# Nanobody variants against U-scoloptoxin(16)-Er6a

The target is U-scoloptoxin(16)-Er6a from *Ethmostigmus rubripes*.

Target sequence: WLSIGKIAIKDGKCDPKNGNLYAIGEKWYNDEDCFEITCIQGDKGSVAQQVASCPVHAVKPGCELVFPGGTYPKCCPYYECPNS

Starting nanobody, numbered sequentially along the chain: QVQLQESGGGLVQPGGSLRLSCAASGFNVNYSFMSWVRQAPGEGREWVSSIIWFDGITYYADSVKGRFTIARDNVKNTLYLLMDSLKSDDTAVYYCAKARRPSLSVEAFAYWGQGTQVTVSS

Backbone model:
């Protein structure tokens, strides 16, 4: 899932308030919640953030919800079903 | 540290309304999947509603769909649950919860507030 929204700008770069600035085209990750964020060009010389998030799956009774490690998209949860 | 604090619970008559709040701190709420979960006396925890904070996409349990509305305030970093047409079956402790990753399964929720009591009684 991709969504675009506002982000603070500092020195022409995206400022997510994490101690770093990111130029247009640069990416950073929130591994705890499994998000990928990209600094992109916004309106009239501004910047914006493109946020990629995991698909949200309906609960599957009898299946195990698996939480893989890594960064987006490897960290996205999925169901494993014993009798698939 | 992730901190979640609920408020707004109380006693209300059937058909009444309440608004619950959850103040969130210690993480970037914009990159989060936030949920409301409830637990009635003597029962397990039941998922109620969730929101993907950044884009505002919402999910509801069938038992509350059409009656409850999840919302967020990006300025105050506050999650809301607007409850209308309350029934006695809605009596529960309501928790604000955060999963590590987007999930509707209660077993996946890693962070919980202390809960706020909602009692629907004549």
């Amino acid at each position: 899932w991709l969504s675009i929204g506002k982000i603070a700008i500092k020195d022409g770069k995206c400022d997510p308030k994490n101690g770093n600035l990111y130029a247009i085209g640069e990416k950073w990750y929130n591994d705890e919640d499994c998000f990928e964020i990209t600094c992109i060009q916004g309106d009239k010389g501004s910047v914006a953030q493109q946020v990629a998030s995991c698909p949200v799956h309906a609960v599957k009774p009898g299946c195990e919800l698996v939480f893989p490690g890594g960064t987006y998209p490897k960290c996205c949860p999925y169901y494993e079903c014993p009798n698939s | 540290q992730v901190q979640l604090q609920e408020s707004g619970g109380g006693l209300v008559q059937p058909g009444g309304s309440l608004r619950l709040s959850c103040a969130a701190s210690g993480f970037n709420v914009n990159y989060s999947f936030m949920s409301w979960v409830r637990q009635a006396p003597g029962e397990g925890r039941e998922w109620v509603s969730s929101i993907i904070w950044f884009d505002g996409i919402t999910y509801y349990a069938d038992s509350v769909k059409g009656r409850f509305t999840i919302a967020r305030d990006n300025v105050k970093n506050t999650l809301y649950l607007l409850m209308d047409s309350l029934k006695s079956d809605d009596t529960a402790v309501y928790y604000c919860a955060k999963a590590r990753r987007p999930s509707l399964s209660v077993e996946a929720f890693a962070y919980w507030g202390q809960g706020t009591q909602v009692t629907v009684s004549s």

All structures and binding effects here are computed, and none has been tested experimentally.

## S105D and E107R

The starting design is the first reference. In its CDR3, S105 only grazes target V59, L65 and Y79, and E107 has no consistent partner. Swapping them to aspartate and arginine strengthens the predicted association, and this variant becomes the reference.

D105 rests against target V59 and L65 and hydrogen-bonds to Y79, while R107 hydrogen-bonds to the target backbone at K60 and C63. Arginine can donate hydrogen bonds to backbone carbonyls, which glutamate cannot. Either swap could plausibly help, and this variant does not separate them.

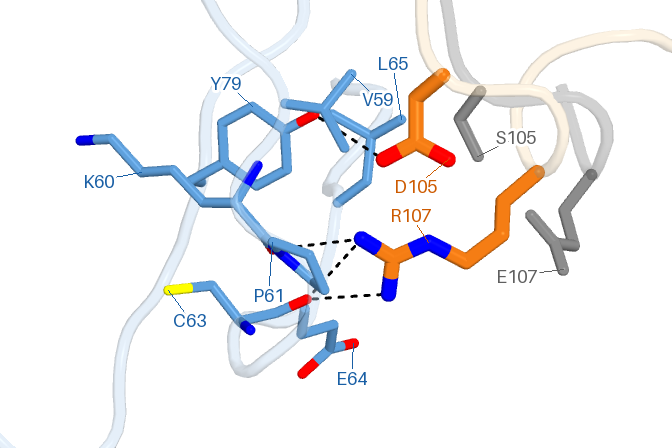
S105D and E107R near target V59, K60, C63, L65 and Y79, with old side chains gray, new ones orange and target residues blue. Only one of the repeated predictions is pictured each time, with dashes for its possible hydrogen bonds; the description keeps to bonds found in a majority of the models.

## S103Y and D105W

Two aromatics go into CDR3, where S103 brushes target L65 and D105 engages V59, L65 and Y79. The predicted effect on binding is strongly negative, so the reference stays.

The variant has no reliably modeled pose, leaving no contacts to interpret. The rings may crowd the loop, or losing the aspartate may be costly.

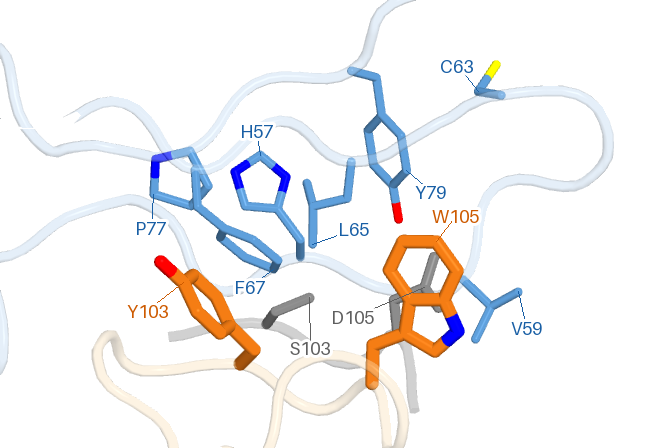
S103Y and D105W with target H57, V59, L65, F67 and Y79.

## I57N

In CDR2, I57 lies against target W1. Placing asparagine there shifts predicted binding favorably, and I57N is carried forward.

N57 makes no lasting contact itself. Binder I52 takes over against target W1, P102 meets target F35 and R107 meets target L65, although D55 loses its hydrogen bond to target S3. A polar residue may let its neighbors settle better, but the contacts offer no direct explanation.

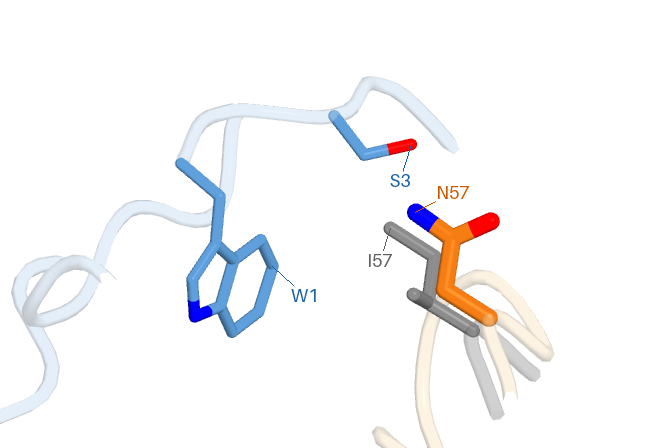
I57N with target W1 and S3.

## N30V and A108V

Binder N30 in CDR1 skims target F35, and A108 in CDR3 sits on target F67. Relative to the reference, valine at both positions weakens the modeled association, and neither is kept.

V30 finds no stable partner. V108 touches target L65 as well as F67, but binder P102 loses target F35 and C54. The branched side chain may displace CDR3, though N30V could equally be responsible. More contact at one position need not improve the whole interface.

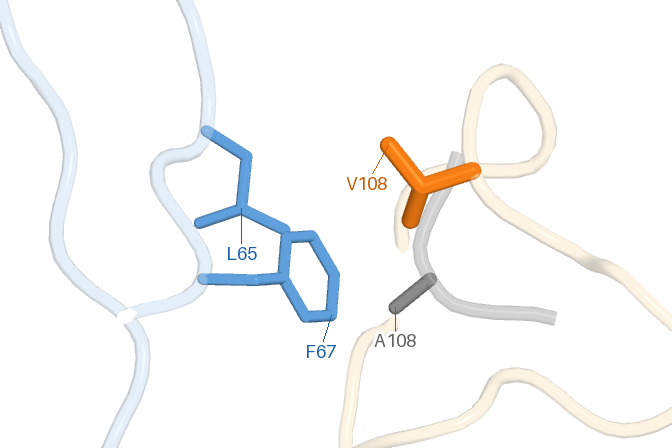
A108V with target L65 and F67.

## N30D, I52L and F54I

Binder N30 is again at the edge of target F35. In CDR2, I52 touches target W1, while F54 covers target S3, I4, G5, Q49 and V51. The computed effect of the three swaps on binding is positive, and all enter the reference.

D30 hydrogen-bonds to target Q49, L52 leans on target F35, and I54 keeps the old ring's partners except I4. Binder D55 gains hydrogen bonds to target W1 and S3, and N28 bonds to the backbone of target P16. CDR1 and CDR2 appear to fit the target's strands better, with the credit belonging to the set.

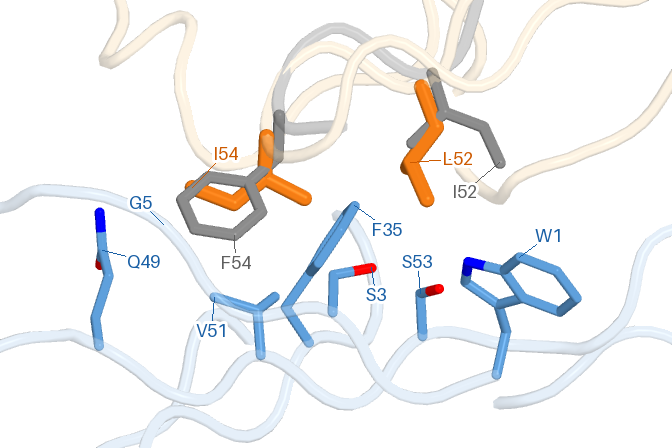
I52L and F54I with target W1, S3, G5, F35, Q49 and V51.

## N57R, A99L and R107E

N57 only brushes target W1, and A99 in CDR3 only brushes target D33. R107 holds the target backbone at K60 and C63 and touches L65. Together, these swaps shift predicted binding very unfavorably and are dropped.

R57 reaches target W1, L99 still hardly meets D33, and E107 loses the arginine's contacts. That loss is the clearest likely cost, though the bulkier leucine may also disturb the base of CDR3.

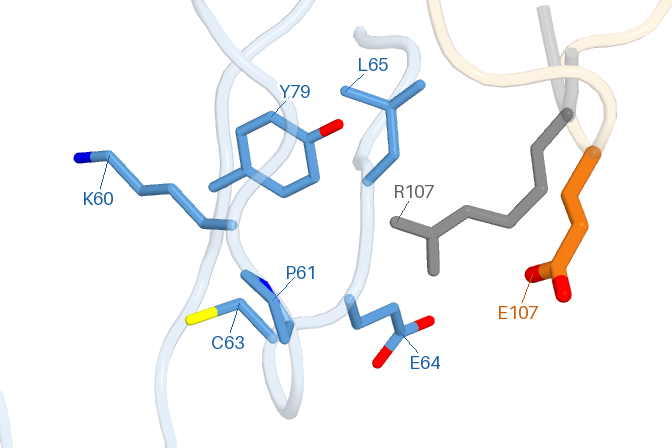
R107E with target K60, C63, E64 and L65.

## N57R, L104F and A110K

N57 lies just beside target W1. In CDR3, L104 rests on target V56 and A110 has no regular partner. Compared with the reference, the variant has a weaker predicted association and is set aside.

Locally the swaps look reasonable: R57 touches target W1 and bonds to the L2 backbone, F104 keeps target V56, and K110 forms a salt bridge with target E32. However, binder D55 loses its bond to target W1, Y59 leaves V56, and R107 loses its bond to K60. The larger side chains may gain their contacts at the expense of more useful ones.

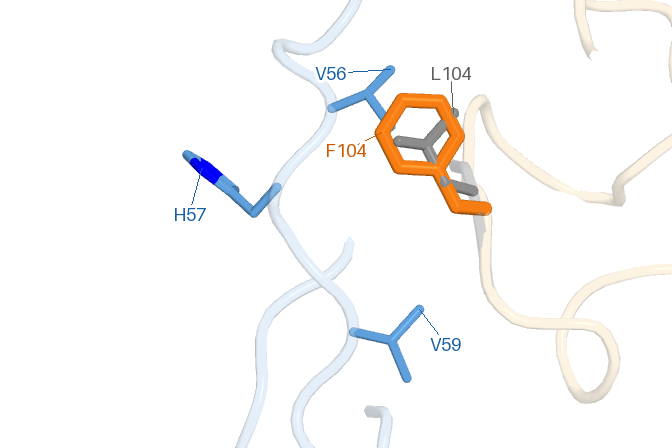
L104F with target V56, H57 and V59.

## A108S and A110K

A108 sits against target F67, while A110 makes no sustained contact. The predicted effect of this pair on binding is about neutral, so the reference is unchanged.

S108 keeps target F67, and K110 again pairs with target E32 while R107 loses its bond to target K60. A salt bridge at the rim may do little more than repay the cost of removing water from its charges, or the two swaps may offset each other.

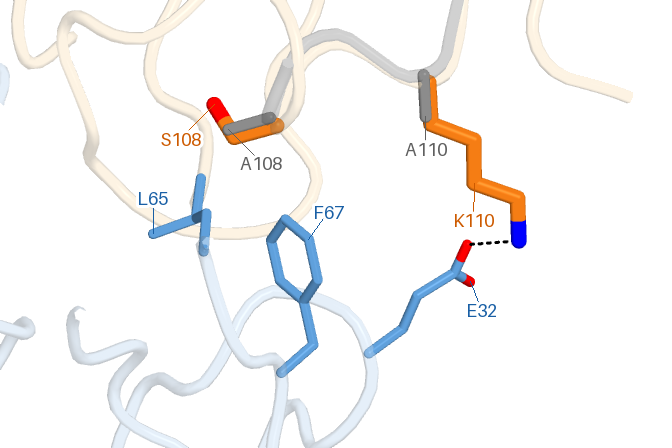
A108S and A110K with target E32, L65 and F67.

## D105S

D105 touches target V59 and L65 and hydrogen-bonds to Y79. Returning it to serine shifts modeled binding unfavorably, so the aspartate stays.

S105 only grazes those residues, and binder R101 loses its bonds to the target backbone at E32 and C75. Serine is probably too short to engage this patch. Because the swap is made alone, it supports a contribution from D105 itself.

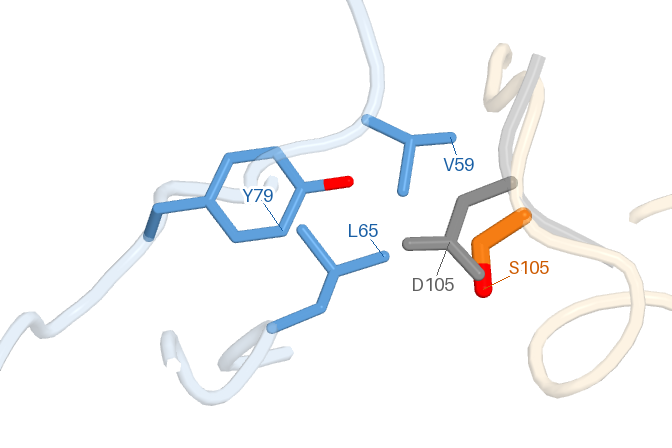
D105S with target V59, L65 and Y79.

## F33V

F33 in CDR1 presses against target V56. Relative to the reference, valine here weakens the predicted association, and phenylalanine is retained.

V33 has no persistent target contact. Both side chains are hydrophobic, so the likely difference is reach: the ring spans a gap that valine cannot.

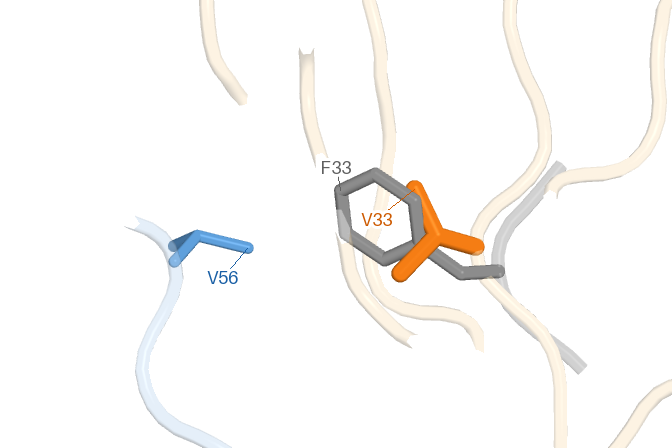
F33V with target V56.

## I54F, L104P and R107E

I54 covers target S3, G5, Q49 and V51, L104 touches target V56, and R107 engages target K60, C63 and L65. The computed effect of these swaps on binding is negative, and none is kept.

F54 regains target I4, but P104 and E107 make only glancing contacts, and binder D55 loses its bonds to target W1 and S3. A loosened CDR3 could explain the result, especially as proline also restricts the backbone. The individual shares remain unknown.

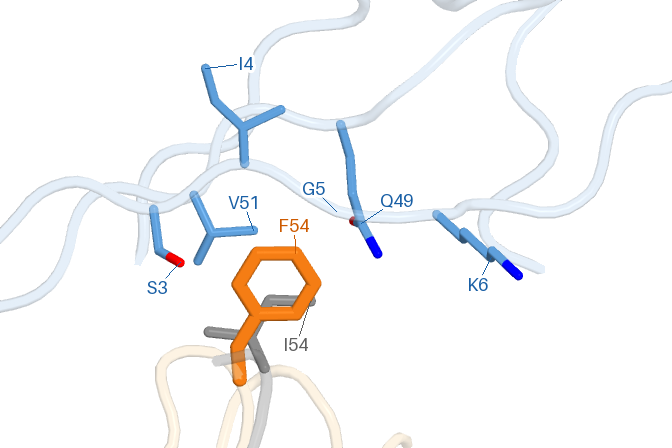
I54F with target S3, I4, G5, Q49 and V51.

## A99K

A99, near the start of CDR3, has only marginal contact with target D33. Lysine, when placed in the reference, shifts predicted binding very unfavorably, so alanine stays.

Despite the opposite charges, K99 forms no salt bridge with target D33. Binder N28, D55 and R101 lose hydrogen bonds to target P16, W1 and E32, respectively. Changes across all three loops suggest that position 99 matters for the binder's own shape.

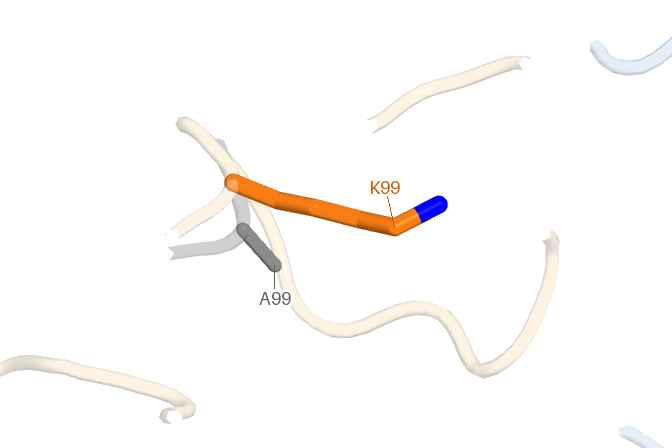
A99K, with no target residue near enough to be drawn.

## R107E

R107, which bonds to the target backbone at K60 and C63 and lies against L65, is now swapped alone. The modeled association is weaker than that of the reference, which keeps its arginine.

E107 has no dependable partner, and binder D105 slips off target V59. Glutamate's inability to donate hydrogen bonds is the likely cause, perhaps compounded by repulsion from nearby target E64. The penalty is smaller than when N57R and A99L accompany it.

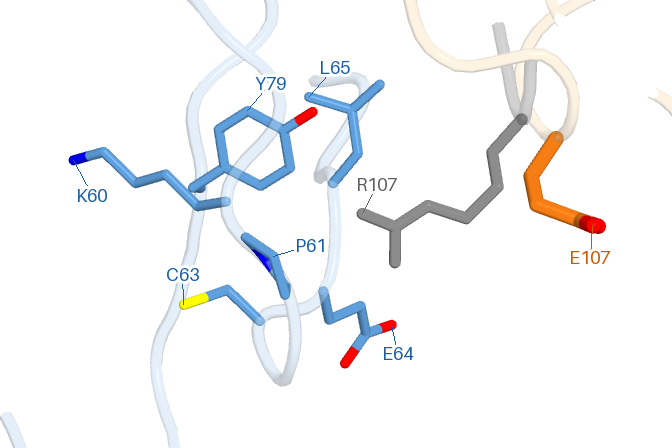
R107E with target K60, P61, C63, E64 and L65.

## I54T and Y59E

Both positions are in CDR2, with I54 on target S3, G5, Q49 and V51, and Y59 on target V56. The predicted effect of the pair on binding is strongly negative, and the reference stands.

T54 keeps only target S3 and V51, while E59 leaves V56 and merely brushes W1. Binder L52 also loses target F35. Smaller, more polar side chains probably cover these largely nonpolar surfaces poorly, though either swap could dominate.

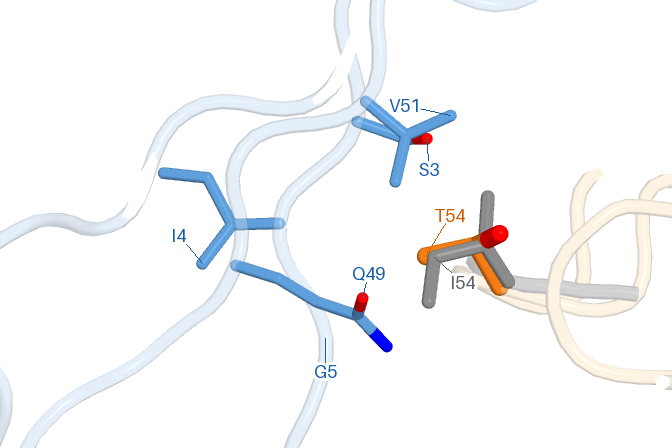
I54T with target S3, G5, Q49 and V51.

## N57S, A99G and R107E

N57 and A99 lightly touch target W1 and D33, respectively, while R107 holds target K60, C63 and L65. This combination causes a large unfavorable shift in predicted binding and is discarded.

S57 and G99 remain marginal to the interface, and E107 disengages. The drop exceeds that of R107E alone, which implicates at least one companion swap. Glycine may make the base of CDR3 too flexible, but the contacts cannot establish that.

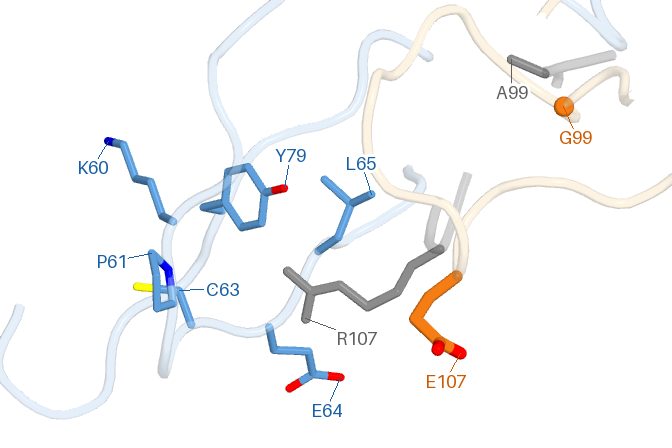
A99G and R107E, shown with target K60, C63, E64 and L65.

## N57R, A99I and R107E

The same positions change: N57 beside target W1, A99 beside target D33, and R107 on target K60, C63 and L65. Relative to the reference, the predicted association is much weaker, so these swaps are not adopted.

R57 touches target W1, I99 gains nothing, and E107 again has no partner. Binder I54 also loses target G5 and Q49. Leucine, lysine, glycine and isoleucine at 99 all appear in variants with large losses, suggesting a site sized for alanine, although only lysine is tested alone.

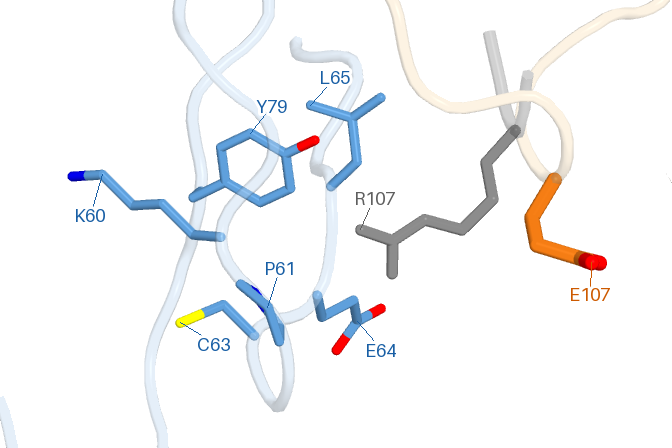
R107E with target K60, C63, L65 and Y79.

## The best design and what the target favors

The best design carries N30D, I52L, F54I, I57N, S105D and E107R. It ranks far above the start in predicted binding, and its interface is modeled with confidence.

Final sequence: QVQLQESGGGLVQPGGSLRLSCAASGFNVDYSFMSWVRQAPGEGREWVSSILWIDGNTYYADSVKGRFTIARDNVKNTLYLLMDSLKSDDTAVYYCAKARRPSLDVRAFAYWGQGTQVTVSS

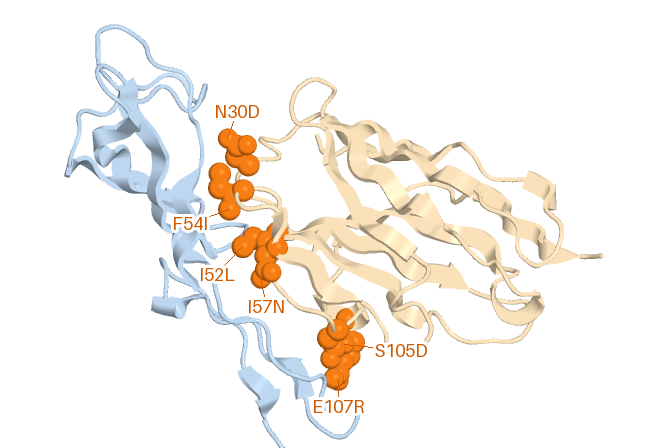
The whole final complex, with the target pale blue, the binder pale orange and side chains that differ from the start as orange spheres.

The predictions favor hydrophobic cover over two target patches. Binder Y31, L52 and I54 lie on the strands around target F35, Q49 and V51, with D30 and D55 adding hydrogen bonds nearby. Binder F33, Y59 and L104 surround target V56, where position 33 appears to need more reach than valine offers.

In CDR3, they favor well-placed polar groups: aspartate at 105 for target Y79, and arginine at 107 for the target backbone at K60 and C63. Single swaps support both. Binder R101 also bonds to the target backbone, while K98 and Y111 engage target D33 and E32, though none of these three is varied. Among the positions with little target contact, the predictions favor alanine at 99 and asparagine over isoleucine at 57.

They argue against glutamate at 107, replacing A99, paired aromatics at 103 and 105, and making 54 and 59 more polar together. An added contact, such as the salt bridge from K110, brings no evident predicted gain in the combinations tried, so preserving the existing packing and backbone hydrogen bonds looks like the better priority.